Mutations in an antibody Fv modelled against a bacterial excisionase

The target is a bacterial excisionase, a type of small protein that helps remove integrated DNA from a chromosome. Its site spans a helical stretch from Asp25 to Thr33, the loop that follows, and a second helical stretch around Tyr59 that leads into the C-terminal tail.

That site belongs to the sequence below, and the binder is an antibody Fv.

Target: MTITYVKLGWVKAKIIEQHKGFTDDALNRMRQTGKIVEGVHWKKVRGVVVYNYEKLDEYFDNDGIAA

Starting design: VH: EVQLVQSGAEVKKPGESLKISCKGSGYSFIHGVLHWVRQAPGQRLEWMGSINLLIGKPAYNQKFKDRFVFSLDTSVSTAYLQISSLKAEDTAVYYCARTLPFGSVYWGQGTTVTVSS VL: DIQMTQSPSSVSASVGDRVTITCSASQGIGKFVNWYQQKPGKAPKLLIYHASSLQSGVPSRFSGSGSGTDFTLTISSLQPEDFATYYCQYEQINDQTFGGGTKLEIK

Co-folded model of the target and the binder:
């Protein structure tokens, strides 16, 4: 059986929590303190906050110590 | 190990300018927010503003928007604080601090600036 | 503009004492408060973030509480290395206001 991975794109916090383990509260704190960037990692669509899954994944995976 | 290393102490006269550097090492420089904080002798910590390391966008405390400029040179993993038209009340220790998404905070060692006639 | 009022401005205490430091915000700020320790000639060290969360590597004798406008830092049993100045800090993207500080001195 072949598993095909698809791009998730802009998703609500629940999807980020399911895949990355960050709660909605933790993501909110990151937004409110500017640690993730509006227009890059998150945006509001008609008052609803959505997150770019791939941009967060890239950002968090590269948040570590330089090789 | 993650470090922020600041440029050395400065002794200046009123009206002069200076540029403090804050070089990051041991860590990808594009993550998080870099803050400038000053502390005059015997006084509280005072937040001057910040610059987002991914996009280079500064945000200034209104008190510091006129004579203080934040900038980045990501090619050398360095943030800068430029102060123009120095005044005696600018005498302070200037810190850079870097806050990361997962809650880690790293502080530079501080740069002592003395402004006297 | 958020004002952070710290109390007391200084405390004289002995090793083993319990010390409580308070910080009041001029308006409700949720749990967006950090607590820092600063020793003379040194950069501040983060102790508590988001009002009550203990930073990695910080001894469990430090604790934080509060929400809204009133926040508390508690040191349950003072050690010799705890004599320092303590700051609360409001943390938002455009406002990182520090309190006036509390100097904790040996009695």

Numbering runs sequentially along each chain and follows no antibody scheme. Binder residues are labelled heavy or light, and all others belong to the target. Every structure and effect here comes from comparing computed models of the interface, not from measurement. Each design is built on and compared with the current lead, initially the starting design.

Design 1. Light Ile93Ser makes predicted binding much weaker. In CDR-L3, the isoleucine forms a backbone-to-backbone hydrogen bond with Gln32 and lies against Thr33 and Gly34. With serine, the model finds no reliable arrangement of the complex. Serine could make the same backbone bond, so the larger nonpolar side chain is probably what matters.

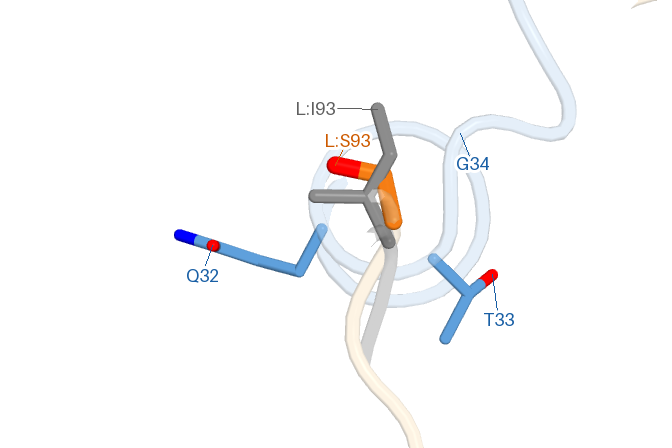
Light Ile93Ser beside Gln32, Thr33 and Gly34, with the old side chain in gray, the new one in orange and target residues in blue. Throughout, dashed lines are the polar contacts of just the one model drawn; the discussion ignores those that don't recur across predictions.

Design 2. Heavy Ser104Arg is disfavored by the calculation. The serine, in CDR-H3, has no consistent contact with the target. Arginine forms a salt bridge with Asp61, but the Fv docks differently, and the new charge pair apparently does not make up for the shift.

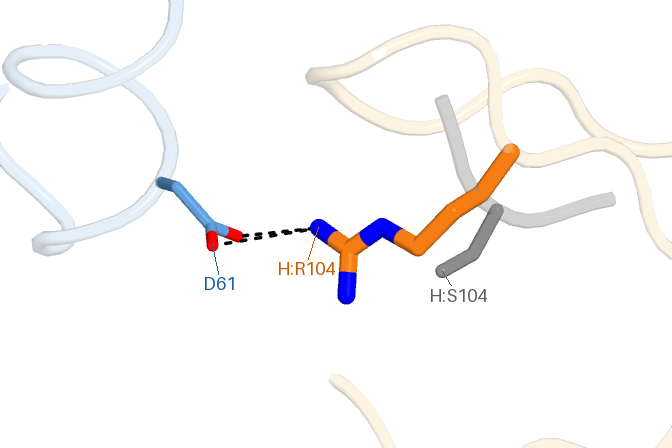
Heavy Ser104Arg near Asp61, with the old binder superimposed on the new pose.

Design 3. With heavy Tyr27Phe + Leu54Phe + Phe102Leu, predicted binding is greatly reduced. Heavy 27, in CDR-H1, loses its contact with Asp63, and heavy 54, in CDR-H2, moves from Val37 to Val40. In CDR-H3, heavy Leu102 keeps Phe22 and Phe60 but gives up Met30, instead touching Asp63 and bonding to it through the backbone. Heavy His31 also leaves Asp63, and heavy Ile55 leaves Val37. Disrupted hydrophobic packing is a plausible cause, though no single mutation can be blamed.

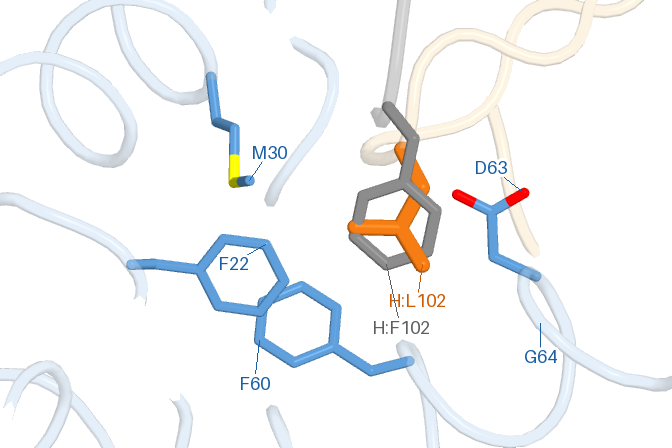
Heavy Phe102Leu among Phe22, Met30, Phe60 and Asp63.

Design 4. Heavy His31Tyr + Ser104Arg gives stronger predicted binding and becomes the current lead. In CDR-H1, heavy Tyr31 covers Tyr59, Asn62 and Asp63 as histidine did, although the histidine's hydrogen bond to the Tyr59 backbone disappears, along with the bond from heavy Gly32 to Tyr59. Where serine had no steady partner, heavy Arg104 now pairs with Asp63 and rests on Ile65. Since arginine alone was disfavored, the larger ring may support a pose in which that charge is useful. Tyrosine is not tested alone.

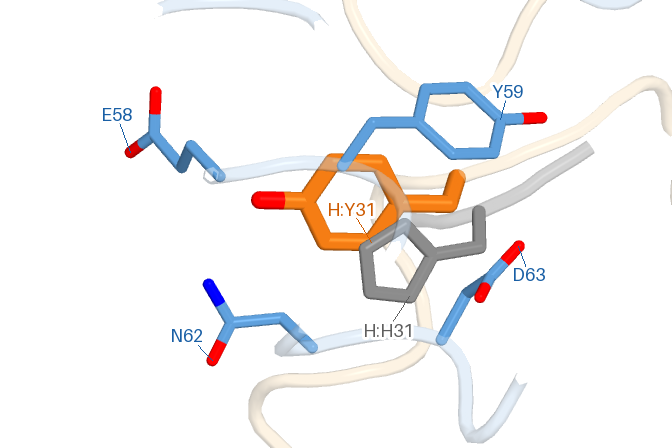
Heavy His31Tyr beside Glu58, Tyr59, Asn62 and Asp63.

Design 5. Predicted binding improves with heavy Thr99Ser + light Gln55Lys + light Gln92His, and all three carry forward. In CDR-H3, heavy 99 goes from grazing Lys35 to hydrogen bonding with it. In CDR-L3, light 92 exchanges slight contact with Gln32 and Thr33 for packing and a hydrogen bond with Gln32. Light 55, in CDR-L2, has no stable target contact in either form, and heavy Pro101 loses touch with Phe60. The new polar bonds could explain the gain, but their contributions are not separated.

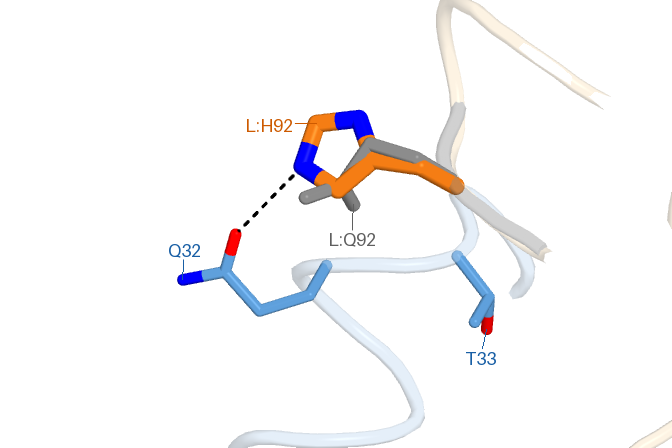
Light Gln92His next to Gln32 and Thr33.

Design 6. Heavy Tyr31Val + Gly32Ser + Phe102Ile is strongly disfavored by the calculation. In the current lead, heavy Tyr31 covers Tyr59, Asn62 and Asp63, heavy Gly32 brushes Lys35 and Tyr59, and heavy Phe102 sits against Phe22, Ala26 and Met30. The variant cannot be placed with confidence. Smaller branched side chains may fail to cover what the rings did, or serine may crowd the space beside the glycine.

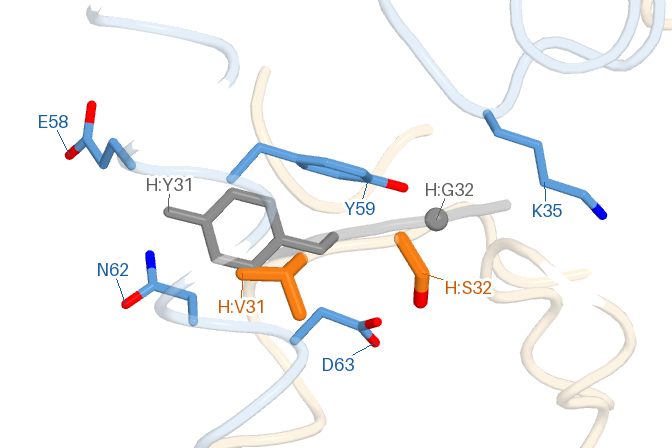
Heavy Tyr31Val + Gly32Ser near Lys35, Tyr59, Asn62 and Asp63.

Design 7. For heavy Ser99Tyr + heavy Phe102Asn + light Phe32Glu, predicted binding is far weaker. A bulky ring replaces the serine bonded to Lys35, and a polar amide replaces the ring on Phe22, Ala26 and Met30. In CDR-L1, a charge replaces the ring lying along Arg29, Gln32 and Thr33. No dependable pose emerges, and any of these changes could be responsible.

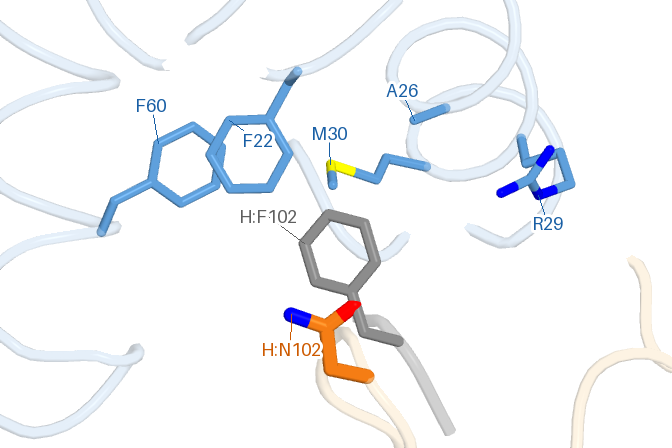
Heavy Phe102Asn with Phe22, Ala26, Arg29, Met30 and Phe60.

Design 8. Heavy Gly32Asn + Val33Ala + Arg104Tyr sharply reduces predicted binding. The mutations add bulk near Lys35 and Tyr59, trim the CDR-H1 valine that leans on Lys35, and remove the charge paired with Asp63. The docking becomes uncertain, so there are no trustworthy new contacts to distinguish these effects.

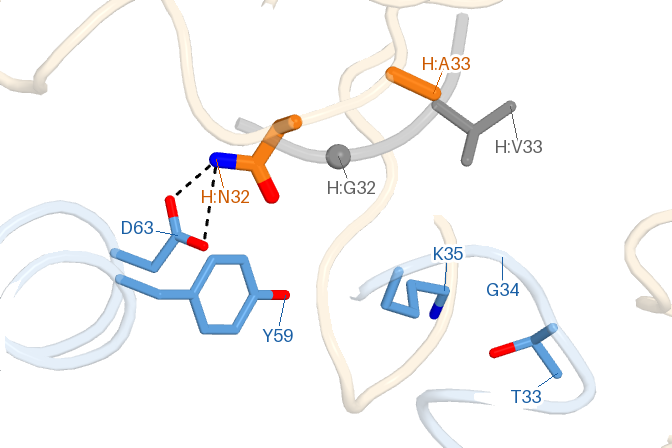
Heavy Gly32Asn + Val33Ala near Gly34, Lys35 and Tyr59.

Design 9. Light His50Glu leaves predicted binding essentially unchanged and is not kept. In CDR-L2, glutamate retains the histidine's contact with Arg29 and adds a salt bridge to it, while heavy Pro101 regains Phe60. The charge pair may only just repay the cost of taking both groups out of water.

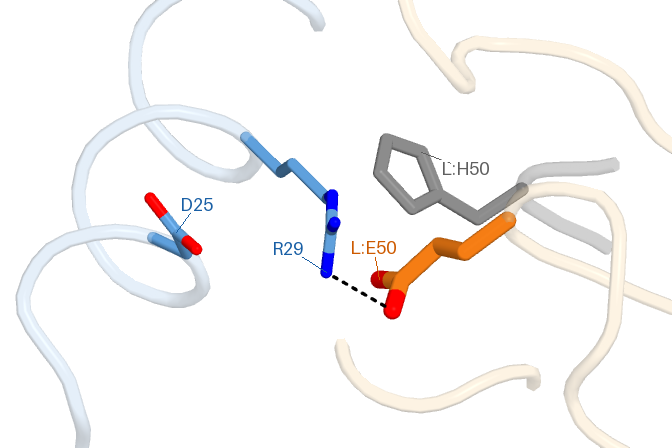
Light His50Glu near Asp25 and Arg29.

Design 10. Predicted binding is much weaker with light Glu91Asn. This CDR-L3 glutamate touches Thr33 and forms a salt bridge with Lys35. With the shorter, neutral asparagine, the model settles on no convincing pose. The glutamate's charge, its reach, or both appear to anchor the light chain.

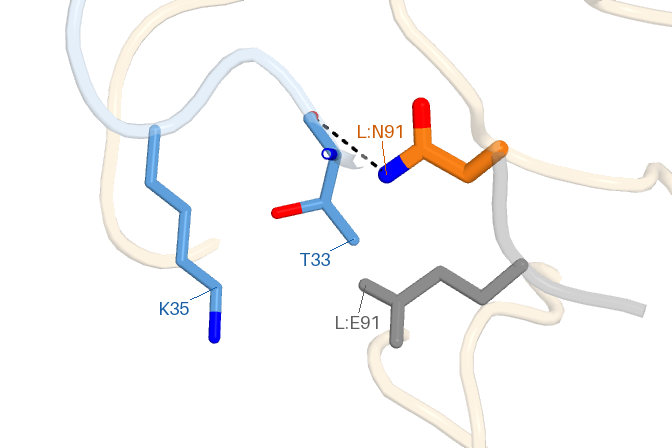
Light Glu91Asn beside Thr33 and Lys35.

Design 11. The calculation heavily disfavors heavy Pro101Val + heavy Phe102Leu + light Glu91Ser. In the current lead, the CDR-H3 proline nestles among Met30, Lys35 and Tyr59, next to the phenylalanine on Phe22, Ala26 and Met30. The variant alters both, removes the acidic partner of Lys35, and yields no reliable complex. Given design 10, losing the glutamate might suffice, so little is learned about the heavy mutations.

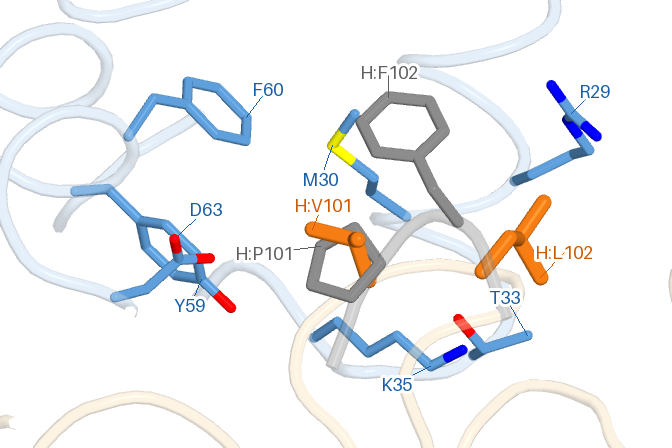
Heavy Pro101Val + Phe102Leu near Met30, Lys35, Tyr59 and Phe60, with the variant superimposed on the earlier design's pose.

Design 12. Light Gln96Asn improves predicted binding, giving a new current lead. Neither amide at this CDR-L3 position engages the target consistently, so the contacts do not explain the gain. An indirect effect on loop shape is possible.

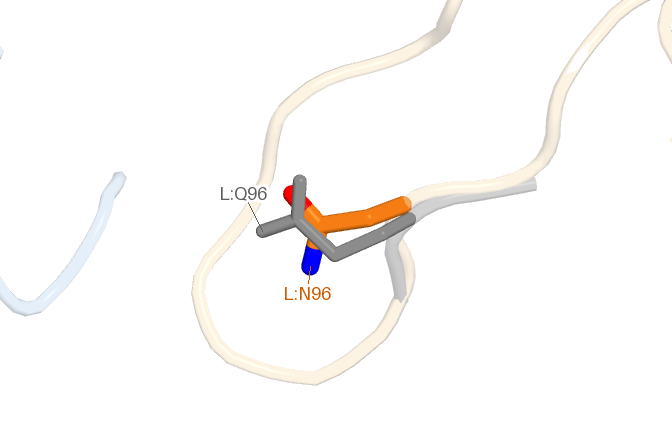
Light Gln96Asn, with no target residue close enough to be drawn.

Design 13. With heavy Leu100Tyr + light His50Asp + light His92Leu, predicted binding is reduced. In CDR-H3, heavy Leu100 only skims Lys35, Tyr59, Asp63 and Ile65, whereas tyrosine contacts Asp63 and makes a backbone hydrogen bond to Lys35. Light Asp50 adds a salt bridge with Arg29, as glutamate did. Light Leu92 still touches Gln32 but cannot hydrogen bond through its side chain. That loss may outweigh the additions, although it is not isolated.

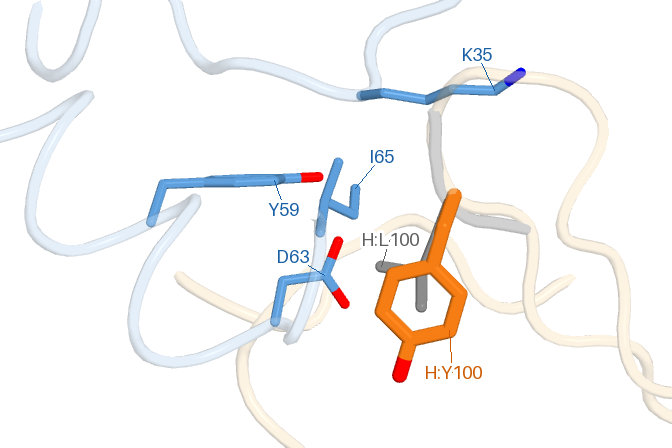
Heavy Leu100Tyr among Lys35, Tyr59, Asp63 and Ile65.

Design 14. Heavy Arg104Leu makes predicted binding far weaker. In the current lead, the arginine pairs with Asp63, lies against Ile65 and hydrogen bonds to the Ile65 backbone. Leucine holds none of these contacts. Heavy Arg98 takes up a salt bridge with Asp63 and the heavy Leu100 backbone bonds to Lys35, without making good the loss. In this background, the tail seems to need the long, charged side chain at heavy 104.

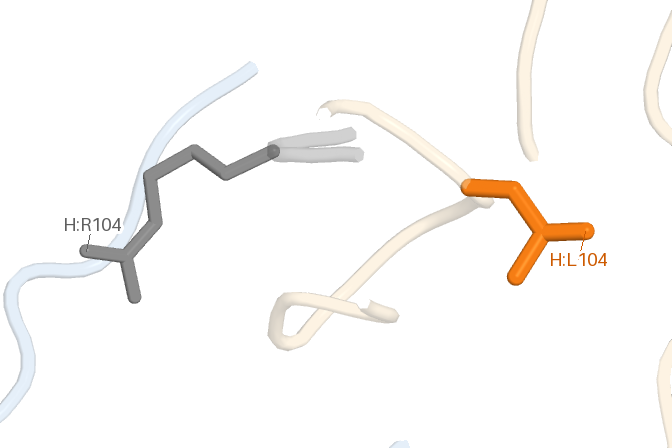
Heavy Arg104Leu, with the old binder superimposed on the new pose and no target residue near enough to be drawn.

Design 15. Heavy Pro101Arg is strongly disfavored by the calculation. Arginine abandons the proline's place among Met30, Lys35 and Tyr59, reaching Phe22, Phe60 and Ile65 and forming a salt bridge with Asp63. Heavy Phe102 moves from Phe22 and Ala26 to Arg29. Heavy Tyr31 leaves Asp63 and hydrogen bonds to Glu58, and the heavy Leu100 backbone bonds to Tyr59. The compact, rigid proline probably both fills its niche and positions the neighboring ring, which the new polar bonds do not replace.

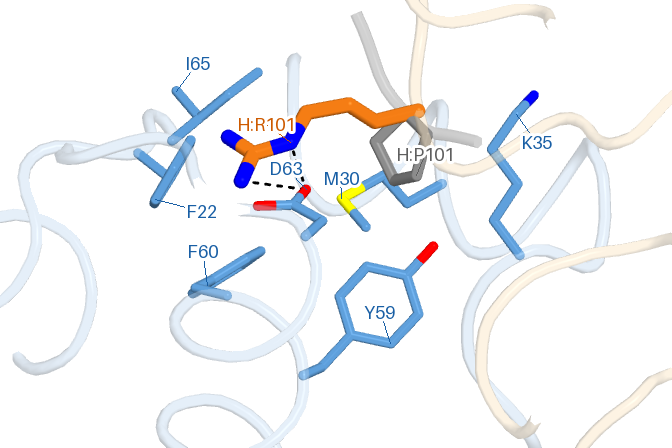
Heavy Pro101Arg with Phe22, Met30, Lys35, Tyr59, Phe60 and Asp63.

Design 16. Predicted binding is greatly reduced by heavy Arg104Leu + light His92Ser. The mutations remove the arginine that holds Asp63 and Ile65 and the histidine that holds Gln32, and the Fv has no well-defined placement. The leucine was already very costly alone, so the serine's share is unknown.

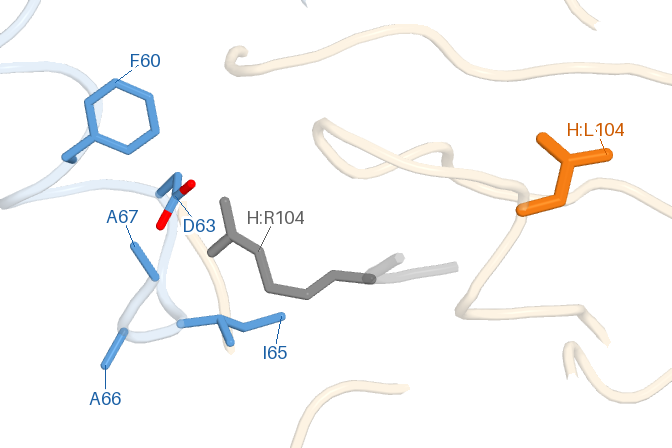
Heavy Arg104Leu near Asp63 and Ile65, with the variant superimposed on the earlier design's pose.

The best overall is design 12, which carries heavy His31Tyr + Thr99Ser + Ser104Arg and light Gln55Lys + Gln92His + Gln96Asn. Its interface is modelled with confidence, and its predicted binding is much stronger than that of the starting design.

Final design: VH: EVQLVQSGAEVKKPGESLKISCKGSGYSFIYGVLHWVRQAPGQRLEWMGSINLLIGKPAYNQKFKDRFVFSLDTSVSTAYLQISSLKAEDTAVYYCARSLPFGRVYWGQGTTVTVSS VL: DIQMTQSPSSVSASVGDRVTITCSASQGIGKFVNWYQQKPGKAPKLLIYHASSLKSGVPSRFSGSGSGTDFTLTISSLQPEDFATYYCQYEHINDNTFGGGTKLEIK

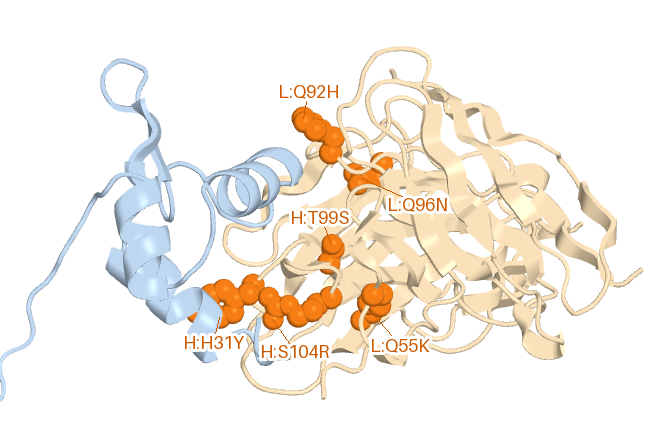
The whole final complex, with the target in pale blue, the binder in pale orange and the side chains that differ from the start as orange spheres.

Against this target, the predictions favor an acidic side chain at light 91 for Lys35, a sizeable nonpolar one at light 93 against Thr33 and Gly34, and proline at heavy 101 among Met30, Lys35 and Tyr59. They also favor arginine at heavy 104 for Asp63 and Ile65 when tyrosine at heavy 31 covers Tyr59 and Asn62. Single mutations support light 91, light 93, heavy 101 and heavy 104, as well as the unexplained preference for asparagine at light 96.

On the weaker evidence of combined mutations, the predictions favor aromatic rings at heavy 102 over Phe22 and Met30 and at light 32 along Arg29 to Thr33. The same holds for glycine at heavy 32, nonpolar contact with Val37, and hydrogen-bonding side chains at heavy 99 for Lys35 and light 92 for Gln32. They disfavor shrinking the anchoring side chains or adding a salt bridge at the expense of the existing fit, and an acid facing Arg29 from light 50 brings no predicted gain.